# Antibody Fv design against the MgtE N-terminal domain-containing protein

The target was the magnesium transporter MgtE N-terminal domain-containing protein of Vibrio diabolicus.

Target sequence: MMIDSSQLQINRKVPHLLAEIIKAIESTEDLGFLKDYQEAQIANILESVNITYRKRVIEAVPPEKYWTVLNLLRYDTAKHIHQSLNKELQHERLAYITDSELIIFCRLSTDRVCG

Starting Fv, numbered sequentially along each chain: VH: DVQLQESGPSLVKPSQTLSLTCSVTGDSISSNNWSWIRKFPGNRLEYMGFVNGLGFTNYNPSLKSRISITRDTSKNQYYLDLNSVTTEDTATYYCANDFMDYWGQGTLVTVSA VL: DIVLTQSPATLSVTPGNSVSLSCRASQSIDNDLHWYQQKSHESPRLLIKYADQLDSGIPSRFSGSGSGTDFTLSINSVETEDFGMYFCQQTYSVSLTFGGGTKLEIK

The two are predicted to dock like this:
């Protein structure tokens, strides 16, 4: 399968996004600019940053995009991200989950929502 | 199943460079973040830094002038270089994954004339 | 750097009794606090992540609580295999730090 030019462009922009995220976190700026990035770009960043930046990034992702981003991650990354949120934030994000996402989440999780 | 194994010299002389290898099996180093941690005599743990799957690094500021963490994706290994060591760098060195739920067995490095 | 102060430095306990270990942060770190066990001649073992999330395979007699600056690791009915060192670690700052440790030993 040949990588198309849009995939190459996304891969090249990950270092730029990482630099913007590091700069914003170190300057105590909000991460509102994440709304302008594709879920796949955000997911690539979440796999590339350490635990400190990962939590700050995921907390800034709009709740309606949360499960799409998580489904693009490795299982261990997605699990740790969800566990890092406090219960209020977890419950807020669960309101946006689809039935198919819930099945995937519950197969890999022991969260109480899974019964 | 992810496994990490440290290797390298157990004795290094002052002013030399301490060089260690972490060999990873059960995961690709290009798809995760990898750390070095050390434990001094007296049970004090120190986070040293990480390298990610794209080659970006972040280092403990106290070590920033002396440390380098690099990788070789073809060998599935990542490395620690610590320059200009002193006897105060004597410690057990561990490699670990990003979430620090997988650790190597640790390797004691003694810095002594 | 964020300083994590663990107390007590040493805790002597008779097996079967319960204990609590304290970790105090020099500033608020939300829930970005993790607990590790390290027995003699072994690597650290993650017990609790994000203050209160038990890691996979860790016995349910271990639990964590706290947020902000004050955190507690509790061991209900200590077993002989629980003796060793316990460390807290924060990931709130990019300069990750560990506490000085608490040694849990047989009374």
């Amino acid at each position: 399968m040949m990588i198309d030019s849009s995939q190459l462009q996304i891969n090249r922009k990950v270092p730029h996004l990482l630099a913007e995220i590091i700069k914003a976190i170190e300057s105590t700026e909000d991460l509102g600019f994440l709304k302008d990035y594709q879920e796949a770009q955000i997911a690539n960043i979440l796999e590339s940053v350490n635990i400190t930046y990962r939590k700050r990034v995921i907390e800034a992702v709009p709740p309606e995009k949360y499960w799409t981003v998580l489904n693009l991650l490795r299982y261990d990354t997605a699990k740790h991200i969800h566990q890092s949120l406090n219960k209020e934030l977890q419950h807020e994000r669960l309101a946006y989950i689809t039935d198919s996402e819930l099945i995937i989440f519950c197969r890999l999780s022991t969260d109480r929502v899974c019964g | 199943d992810v496994q990490l194994q440290e290797s390298g010299p157990s004795l290094v002389k002052p002013s030399q460079t301490l060089s260690l290898t972490c060999s990873v099996t059960g995961d690709s180093i290009s798809s995760n973040n990898w750390s070095w941690i050390r434990k001094f005599p007296g049970n004090r743990l120190e986070y040293m830094g990480f390298v990610n799957g794209l080659g970006f690094t972040n280092y403990n500021p106290s070590l920033k002038s002396r440390i380098s963490i690099t990788r070789d994706t073809s060998k599935n290994q990542y490395y620690l270089d610590l320059n200009s060591v002193t006897t105060e760098d004597t410690a057990t060195y561990y490699c670990a994954n990003d979430f620090m739920d997988y650790w190597g067995q640790g390797t004691l490095v003694t810095v002594s004339a | 750097d964020i300083v994590l102060t663990q107390s007590p430095a040493t805790l002597s306990v008779t097996p079967g009794n319960s204990v609590s270990l304290s970790c105090r942060a020099s500033q608020s770190i939300d829930n970005d606090l993790h607990w590790y066990q390290q027995k003699s001649h072994e690597s650290p073992r993650l017990l609790i992540k994000y203050a209160d999330q038990l890691d996979s395979g860790i016995p349910s007699r271990f639990s964590g609580s706290g947020s902000g600056t004050d955190f507690t690791l509790s061991i209900n009915s200590v077993e002989t295999e629980d003796f060793g060192m316990y460390f807290c670690q924060q990931t709130y700052s990019v300069s990750l730090t560990f506490g000085g440790g608490t040694k849990l030993e047989i009374k």

All structures were computer models, and all effects on binding were predicted from them rather than measured.

1. Heavy Phe99, which lay against target Asp76, Thr77 and His80, was changed to Ser. Predicted binding was far weaker than for the starting design, which remained the baseline. The variant could not be placed reliably on the target, probably because serine could not replace the broad packing surface of this CDR-H3 ring.

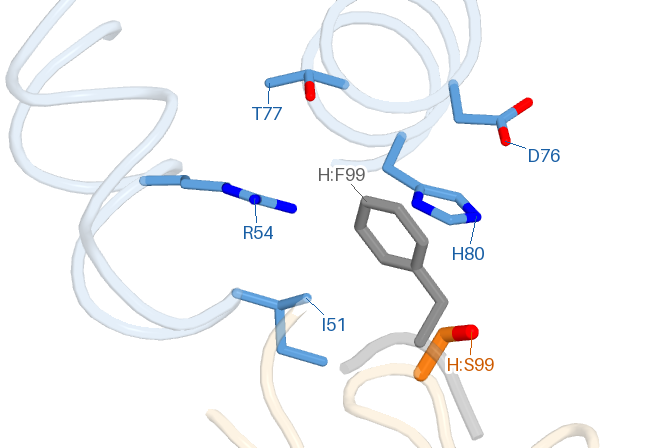
Heavy Phe99 to Ser near target Asp76, Thr77 and His80, with the old side chain gray, the new one orange and target residues blue. Throughout, dashed lines are the polar contacts of just the one model drawn; the text counts only contacts that most of the models share.

2. Heavy Phe99 to Asp was combined with light Asn31 to Trp and Asp32 to Trp. Light Asn31 had hydrogen-bonded to target Lys55 and the Ser84 backbone, and light Asp32 had formed a salt bridge with that lysine. The predicted loss was large, and no dependable binding mode emerged. Losing the ring could alone explain this, so the tryptophans' effect was unclear.

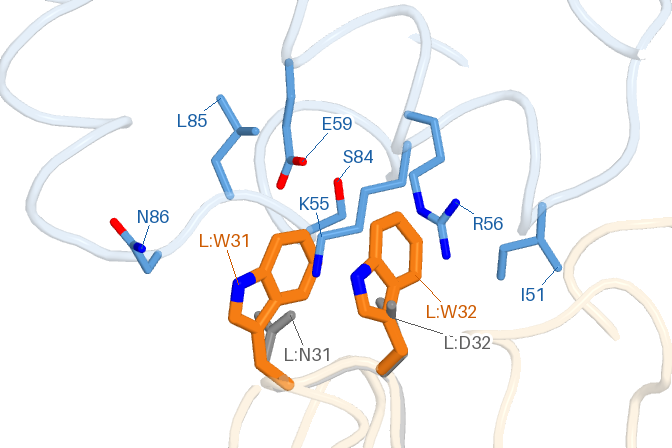
Light Asn31 to Trp and Asp32 to Trp, overlaid on the baseline pose near target Lys55 and Ser84.

3. Heavy Asp98 to Glu came with light Leu54 to Arg, Thr91 to Ser and Leu96 to Asn. Heavy Asp98 had paired with target Arg54, light Thr91 had contacted target Ile51 and Thr52, and the leucines had made little or no contact. Predicted binding was essentially unchanged, and the baseline stayed. The glutamate and serine preserved the old contacts, as conservative replacements often do, while light Asn96 added a hydrogen bond to target Thr52.

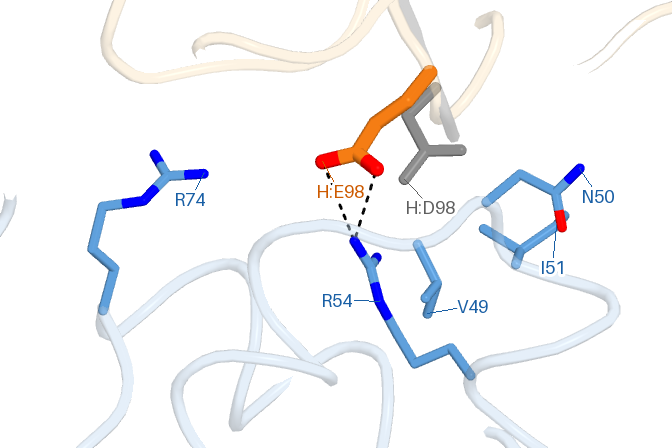
Heavy Asp98 to Glu near target Asn50, Ile51 and Arg54.

4. Heavy Phe99 to Gln was joined by light Asp32 to Val, Gln53 to Leu and Tyr92 to Lys. Besides the ring and salt bridge already described, this affected light Gln53, which grazed target Gln83, and light Tyr92, whose backbone bonded to target Arg56. Predicted binding fell sharply. The model settled on no clear pose, plausibly because both ring packing and a charge pair were gone.

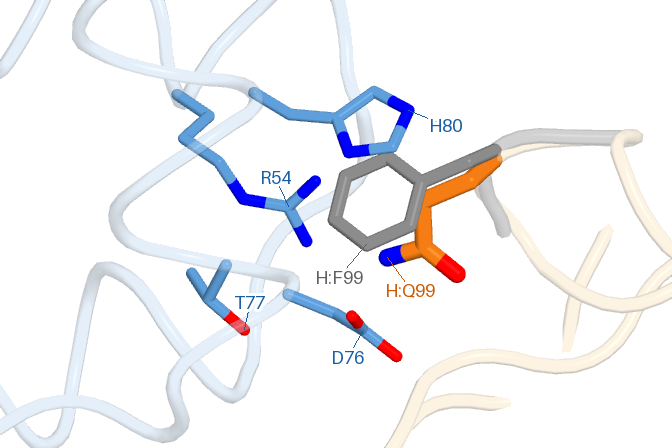
Heavy Phe99 to Gln, overlaid on the baseline pose near target Asp76, Thr77 and His80.

5. Light Asp32, the partner of target Lys55, was changed to Lys on its own. This brought a large predicted loss and left the Fv's placement uncertain. The charge reversal probably turned attraction into repulsion.

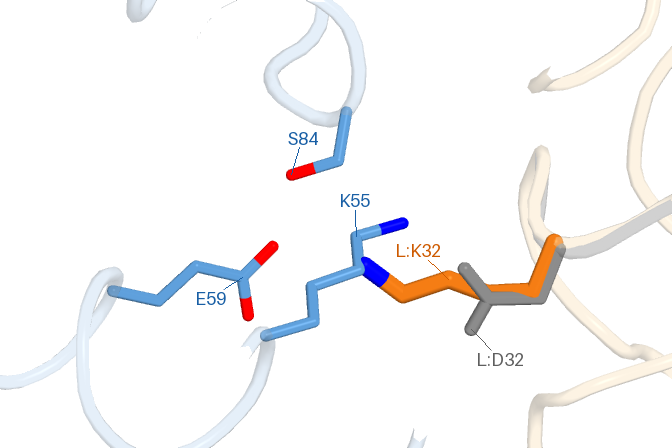
Light Asp32 to Lys, overlaid on the baseline pose near target Lys55 and Glu59.

6. Heavy Asn52 to Leu accompanied light Asp32 to Glu, Thr91 to Asn and Ser93 to Phe. Heavy Asn52 had hydrogen-bonded to the target Ser48 backbone, and the light residues had engaged target Lys55, Ile51 and Thr52. Predicted binding was greatly reduced, with no trustworthy pose. Leucine's inability to hydrogen-bond or crowding by the larger light-chain residues may have contributed.

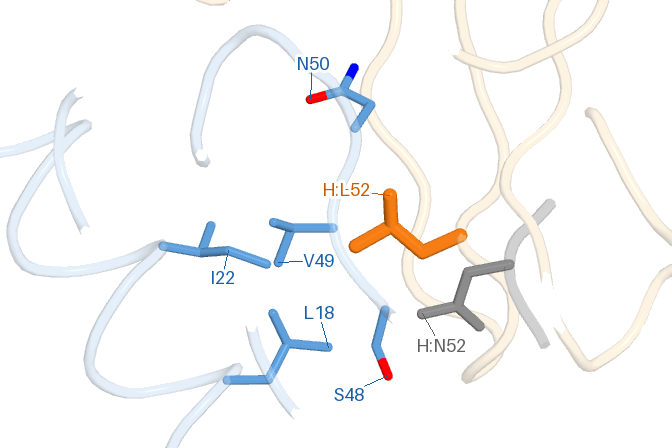
Heavy Asn52 to Leu near target Ser48, Val49 and Asn50.

7. Light Tyr92, which bonded to target Arg56 through its backbone, was changed to Arg. Predicted binding improved, and the variant became the baseline. The arginine formed a salt bridge with target Glu59, apparently outweighing the like charges of nearby target Lys55 and Arg56. Contacts also shifted elsewhere, with heavy Asn58 gaining a hydrogen bond to target Glu26.

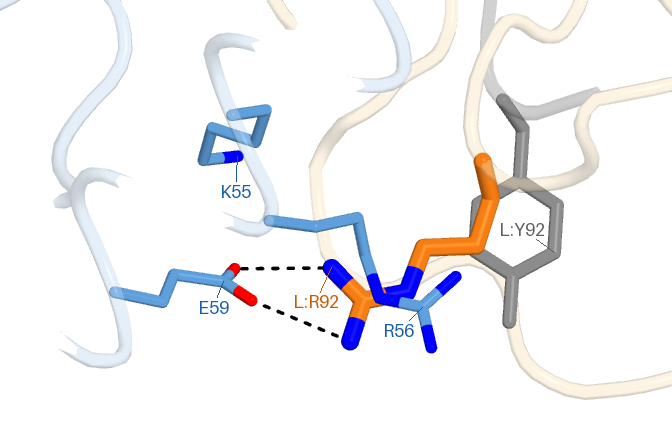
Light Tyr92 to Arg near target Lys55, Arg56 and Glu59.

8. Heavy Asn33, hydrogen-bonded to the backbone of target Val49, was changed to Asp. Predicted binding was weaker, so the substitution was dropped. The aspartate packed against target Asn50 and bonded to its backbone instead. A charge may have been costly to bury here.

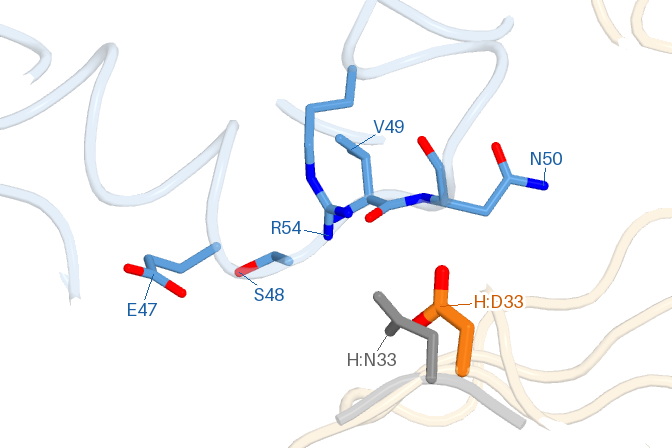
Heavy Asn33 to Asp near target Glu47, Val49 and Asn50.

9. Heavy Phe99 to His was tried with light Tyr50 to Phe and Arg92 to Thr. Both original rings had touched target His80, the tyrosine also by a hydrogen bond, and the arginine had paired with target Glu59. A large predicted loss followed, without a reliable pose. The more polar histidine, the missing hydroxyl and the lost charge were all possible causes.

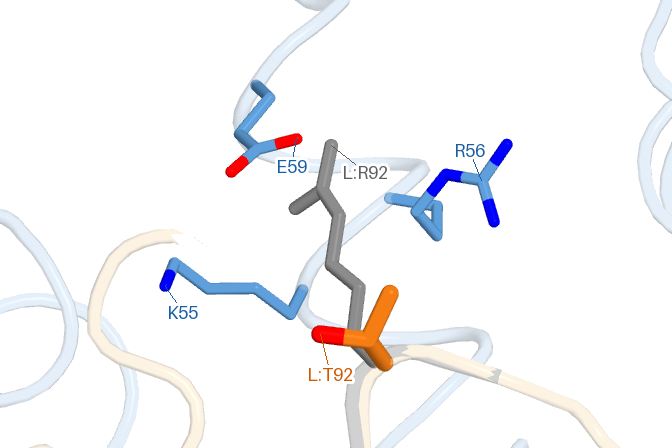
Light Arg92 to Thr, overlaid on the baseline pose near target Lys55, Arg56 and Glu59.

10. Heavy Phe50 to Leu and Phe99 to Thr came with light Lys49 to Tyr. The first ring had covered target Asn50 and Tyr53 and the second target His80, while the lysine had only brushed target Gln83. Predicted binding was reduced, and the baseline stood. Light Tyr49 engaged target His80 and Gln83, but heavy Leu50 lost target Tyr53 and heavy Thr99 made scant contact. The new ring seemingly could not compensate for the two removed.

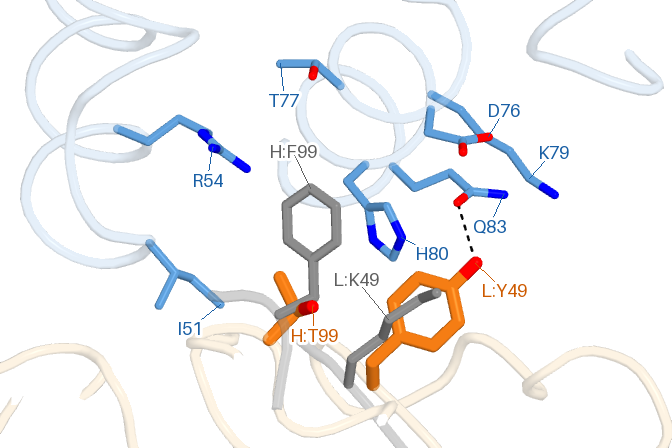
Heavy Phe99 to Thr and light Lys49 to Tyr near target Ile51, His80 and Gln83.

11. Heavy Phe99 to Asp was combined with light Tyr50 to Ser, Arg92 to Leu and Val94 to Leu. Their former target partners included His80, Ile51, Glu59 and Tyr53, respectively. Predicted binding was much weaker, and no convincing complex was modelled. Removing two rings and a salt bridge probably stripped away too much of the interface.

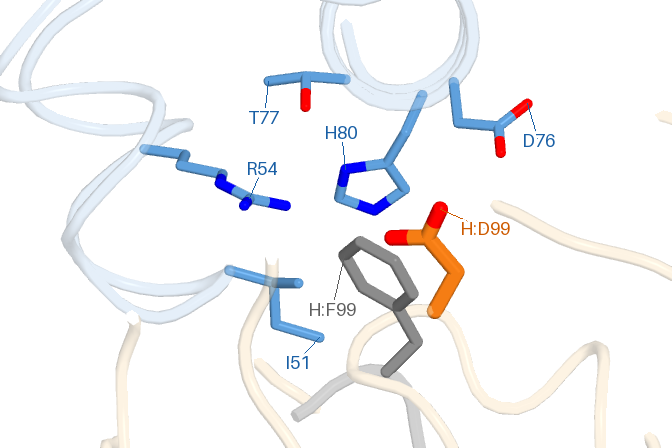
Heavy Phe99 to Asp near target Arg54, Asp76 and His80.

12. Heavy Asn32 to Asp, Asn33 to Val and Phe99 to Tyr accompanied light Gln53 to Ile. In that order, the old residues had lacked a steady partner, bonded to the target Val49 backbone, rested on target His80 and grazed target Gln83. The result was a predicted gain and a new baseline. Heavy Val33 packed against target Val49 and Asn50, and light Ile53 against target Gln83. Heavy Tyr99 spanned target Ile51, Arg54 and His80, hydrogen-bonding to the arginine. Broader packing was the likely reason, though no substitution could be credited alone.

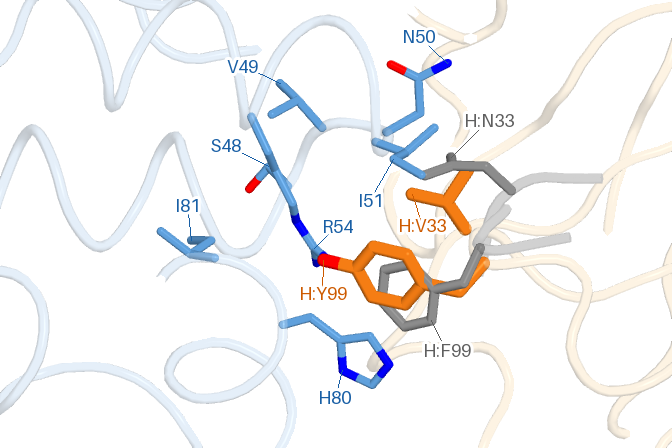
Heavy Phe99 to Tyr and Asn33 to Val near target Val49, Asn50, Arg54 and His80.

13. Heavy Leu54 to Asp was tried with light Asp55 to Glu and Thr91 to Ser. Heavy Leu54 had skimmed target Ser48, light Asp55 had no stable contact, and light Thr91 had met target Ile51 and Thr52. Predicted binding stayed about level, so nothing was carried forward. The serine kept its predecessor's contacts, and heavy Asp54 paired with target Lys13, a salt bridge perhaps too exposed to add much.

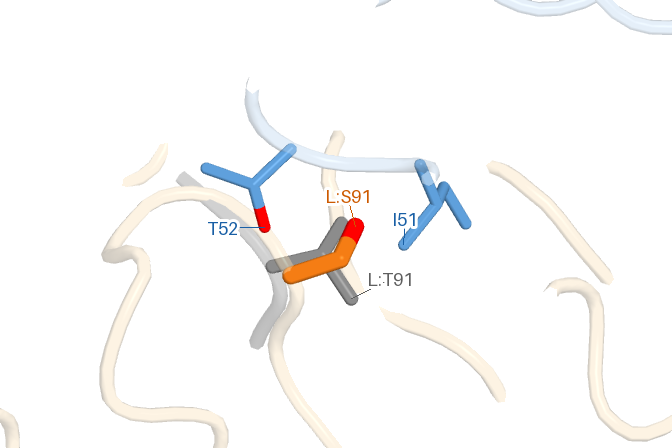
Light Thr91 to Ser beside target Ile51 and Thr52.

14. Heavy Phe50 to Thr came with light Tyr50 to Glu and Ser93 to Arg. The phenylalanine had lain on target Asn50, the tyrosine on target Ile51, Gln83 and Ser84, and the serine lightly on target Thr52. Predicted binding weakened, and the variant was set aside. Packing shrank at both former rings, light Arg93 sat near the like charge of target Arg56, and heavy Asp98 lost its salt bridge to target Arg54. Any of these could have contributed.

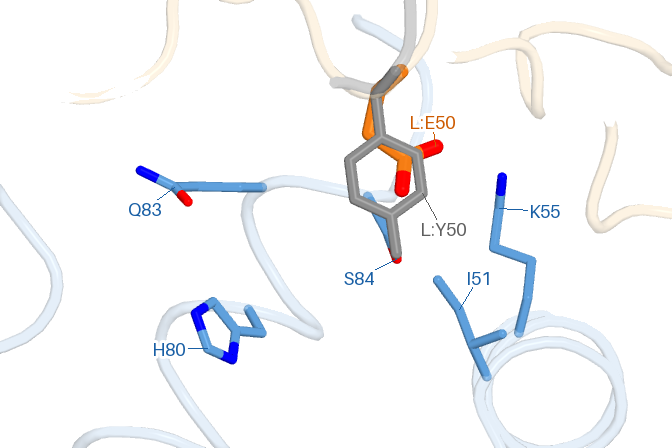
Light Tyr50 to Glu near target Ile51, Gln83 and Ser84.

15. Heavy Leu54 to Asp and light Thr91 to Ser recurred, now with light Leu96 to Asp. That leucine had made only glancing contact with target Asn50 and Thr52. Predicted binding was stronger, making this the baseline. Neither new aspartate touched the target steadily, but heavy Asp32 gained a salt bridge to target Arg74, and heavy Tyr47 a hydrogen bond to target Asn50. Comparison with variant 13 suggested an indirect effect of light Asp96, which its own contacts did not explain.

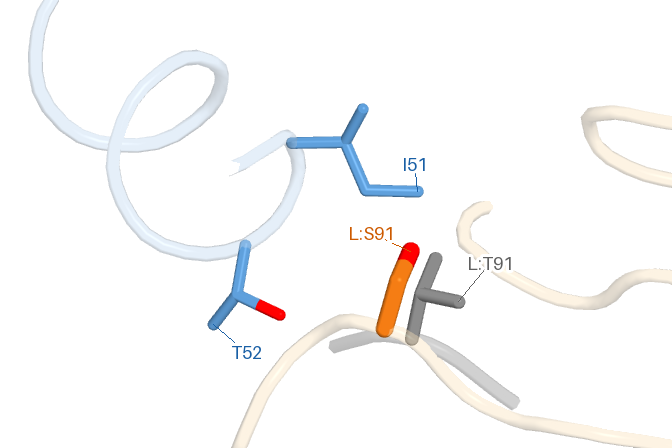
Light Thr91 to Ser with target Ile51 and Thr52.

16. Heavy Asp54 to Tyr and Phe56 to Trp were combined with light Tyr50 to Phe and Ile53 to Leu. The aspartate had been unpartnered, heavy Phe56 had covered target Leu18, Ala19 and Ile22, and the light pair had touched target Ser84 and Gln83. Predicted binding dropped steeply, and the baseline was kept. All four replacements made packing contacts, but heavy Trp56 shifted to target Ile22 and Tyr53, and heavy Tyr47 lost its bond to target Asn50. Extra bulk may have disturbed CDR-H2, although the contacts hardly explained so large a loss.

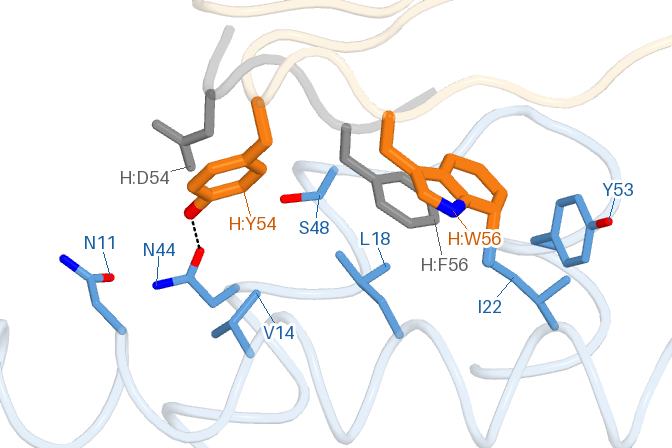
Heavy Phe56 to Trp and Asp54 to Tyr near target Val14, Leu18, Ile22 and Tyr53.

17. Heavy Asp98 to Thr accompanied light Asp32 to Gly and Ser93 to Pro. The aspartates had paired with target Arg54 and Lys55, respectively, and the serine had brushed target Thr52. The predicted loss was large. No pose could be assigned with confidence, probably because both salt bridges were removed, though glycine and proline could also have reshaped the loops.

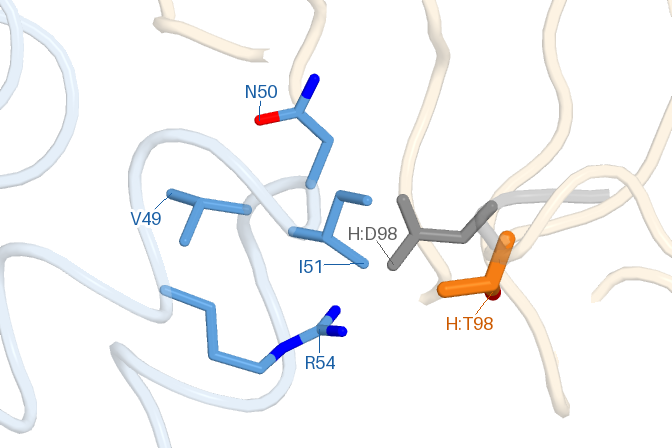
Heavy Asp98 to Thr, overlaid on the baseline pose near target Asn50, Ile51 and Arg54.

18. Heavy Asp32, which formed a salt bridge with target Arg74, was changed to Phe. Predicted binding barely moved, and the aspartate was retained. The phenylalanine found no steady partner, suggesting that this bridge was dispensable.

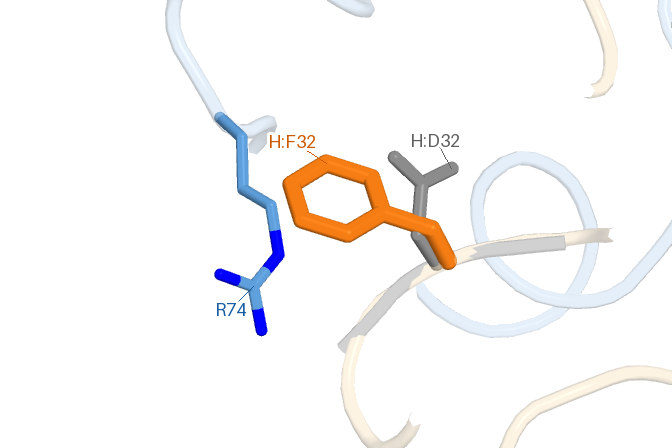
Heavy Asp32 to Phe near target Arg74.

Variant 15 was the best overall, with far stronger predicted binding than the start and a confidently modelled interface. It carried heavy Asn32 to Asp, Asn33 to Val, Leu54 to Asp and Phe99 to Tyr, plus light Gln53 to Ile, Thr91 to Ser, Tyr92 to Arg and Leu96 to Asp.

Final Fv: VH: DVQLQESGPSLVKPSQTLSLTCSVTGDSISSDVWSWIRKFPGNRLEYMGFVNGDGFTNYNPSLKSRISITRDTSKNQYYLDLNSVTTEDTATYYCANDYMDYWGQGTLVTVSA VL: DIVLTQSPATLSVTPGNSVSLSCRASQSIDNDLHWYQQKSHESPRLLIKYADILDSGIPSRFSGSGSGTDFTLSINSVETEDFGMYFCQQSRSVSDTFGGGTKLEIK

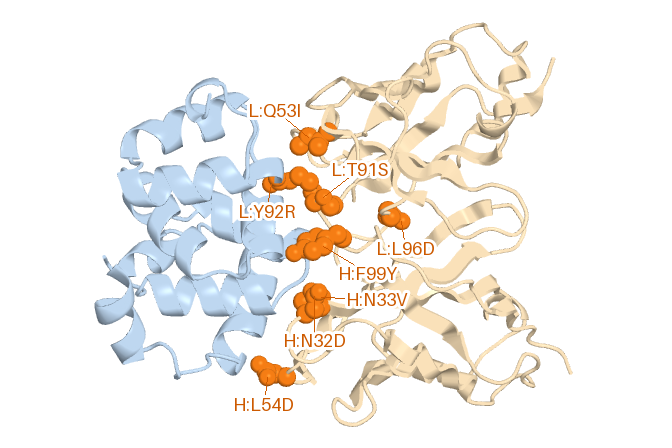
The final complex, with the target pale blue, the Fv pale orange and side chains that differ from the start as orange spheres.

The predictions favored matching the charges along the target helix from Ile51 to Glu59: light Asp32 for target Lys55, light Arg92 for target Glu59, and Asp or Glu at heavy 98 for target Arg54. They also favored Phe or Tyr at heavy 99 against target His80. On the less direct evidence of combined substitutions, they preferred Val at heavy 33 and Phe at heavy 50 over target Val49 and Asn50, Phe at heavy 56 against target Leu18 and Ile22, and Tyr at light 50 beside target Ser84. They disfavored small or strongly polar residues at heavy 99, a positive charge at light 32, Asp at heavy 33 and, tentatively, added bulk at heavy 54 and 56.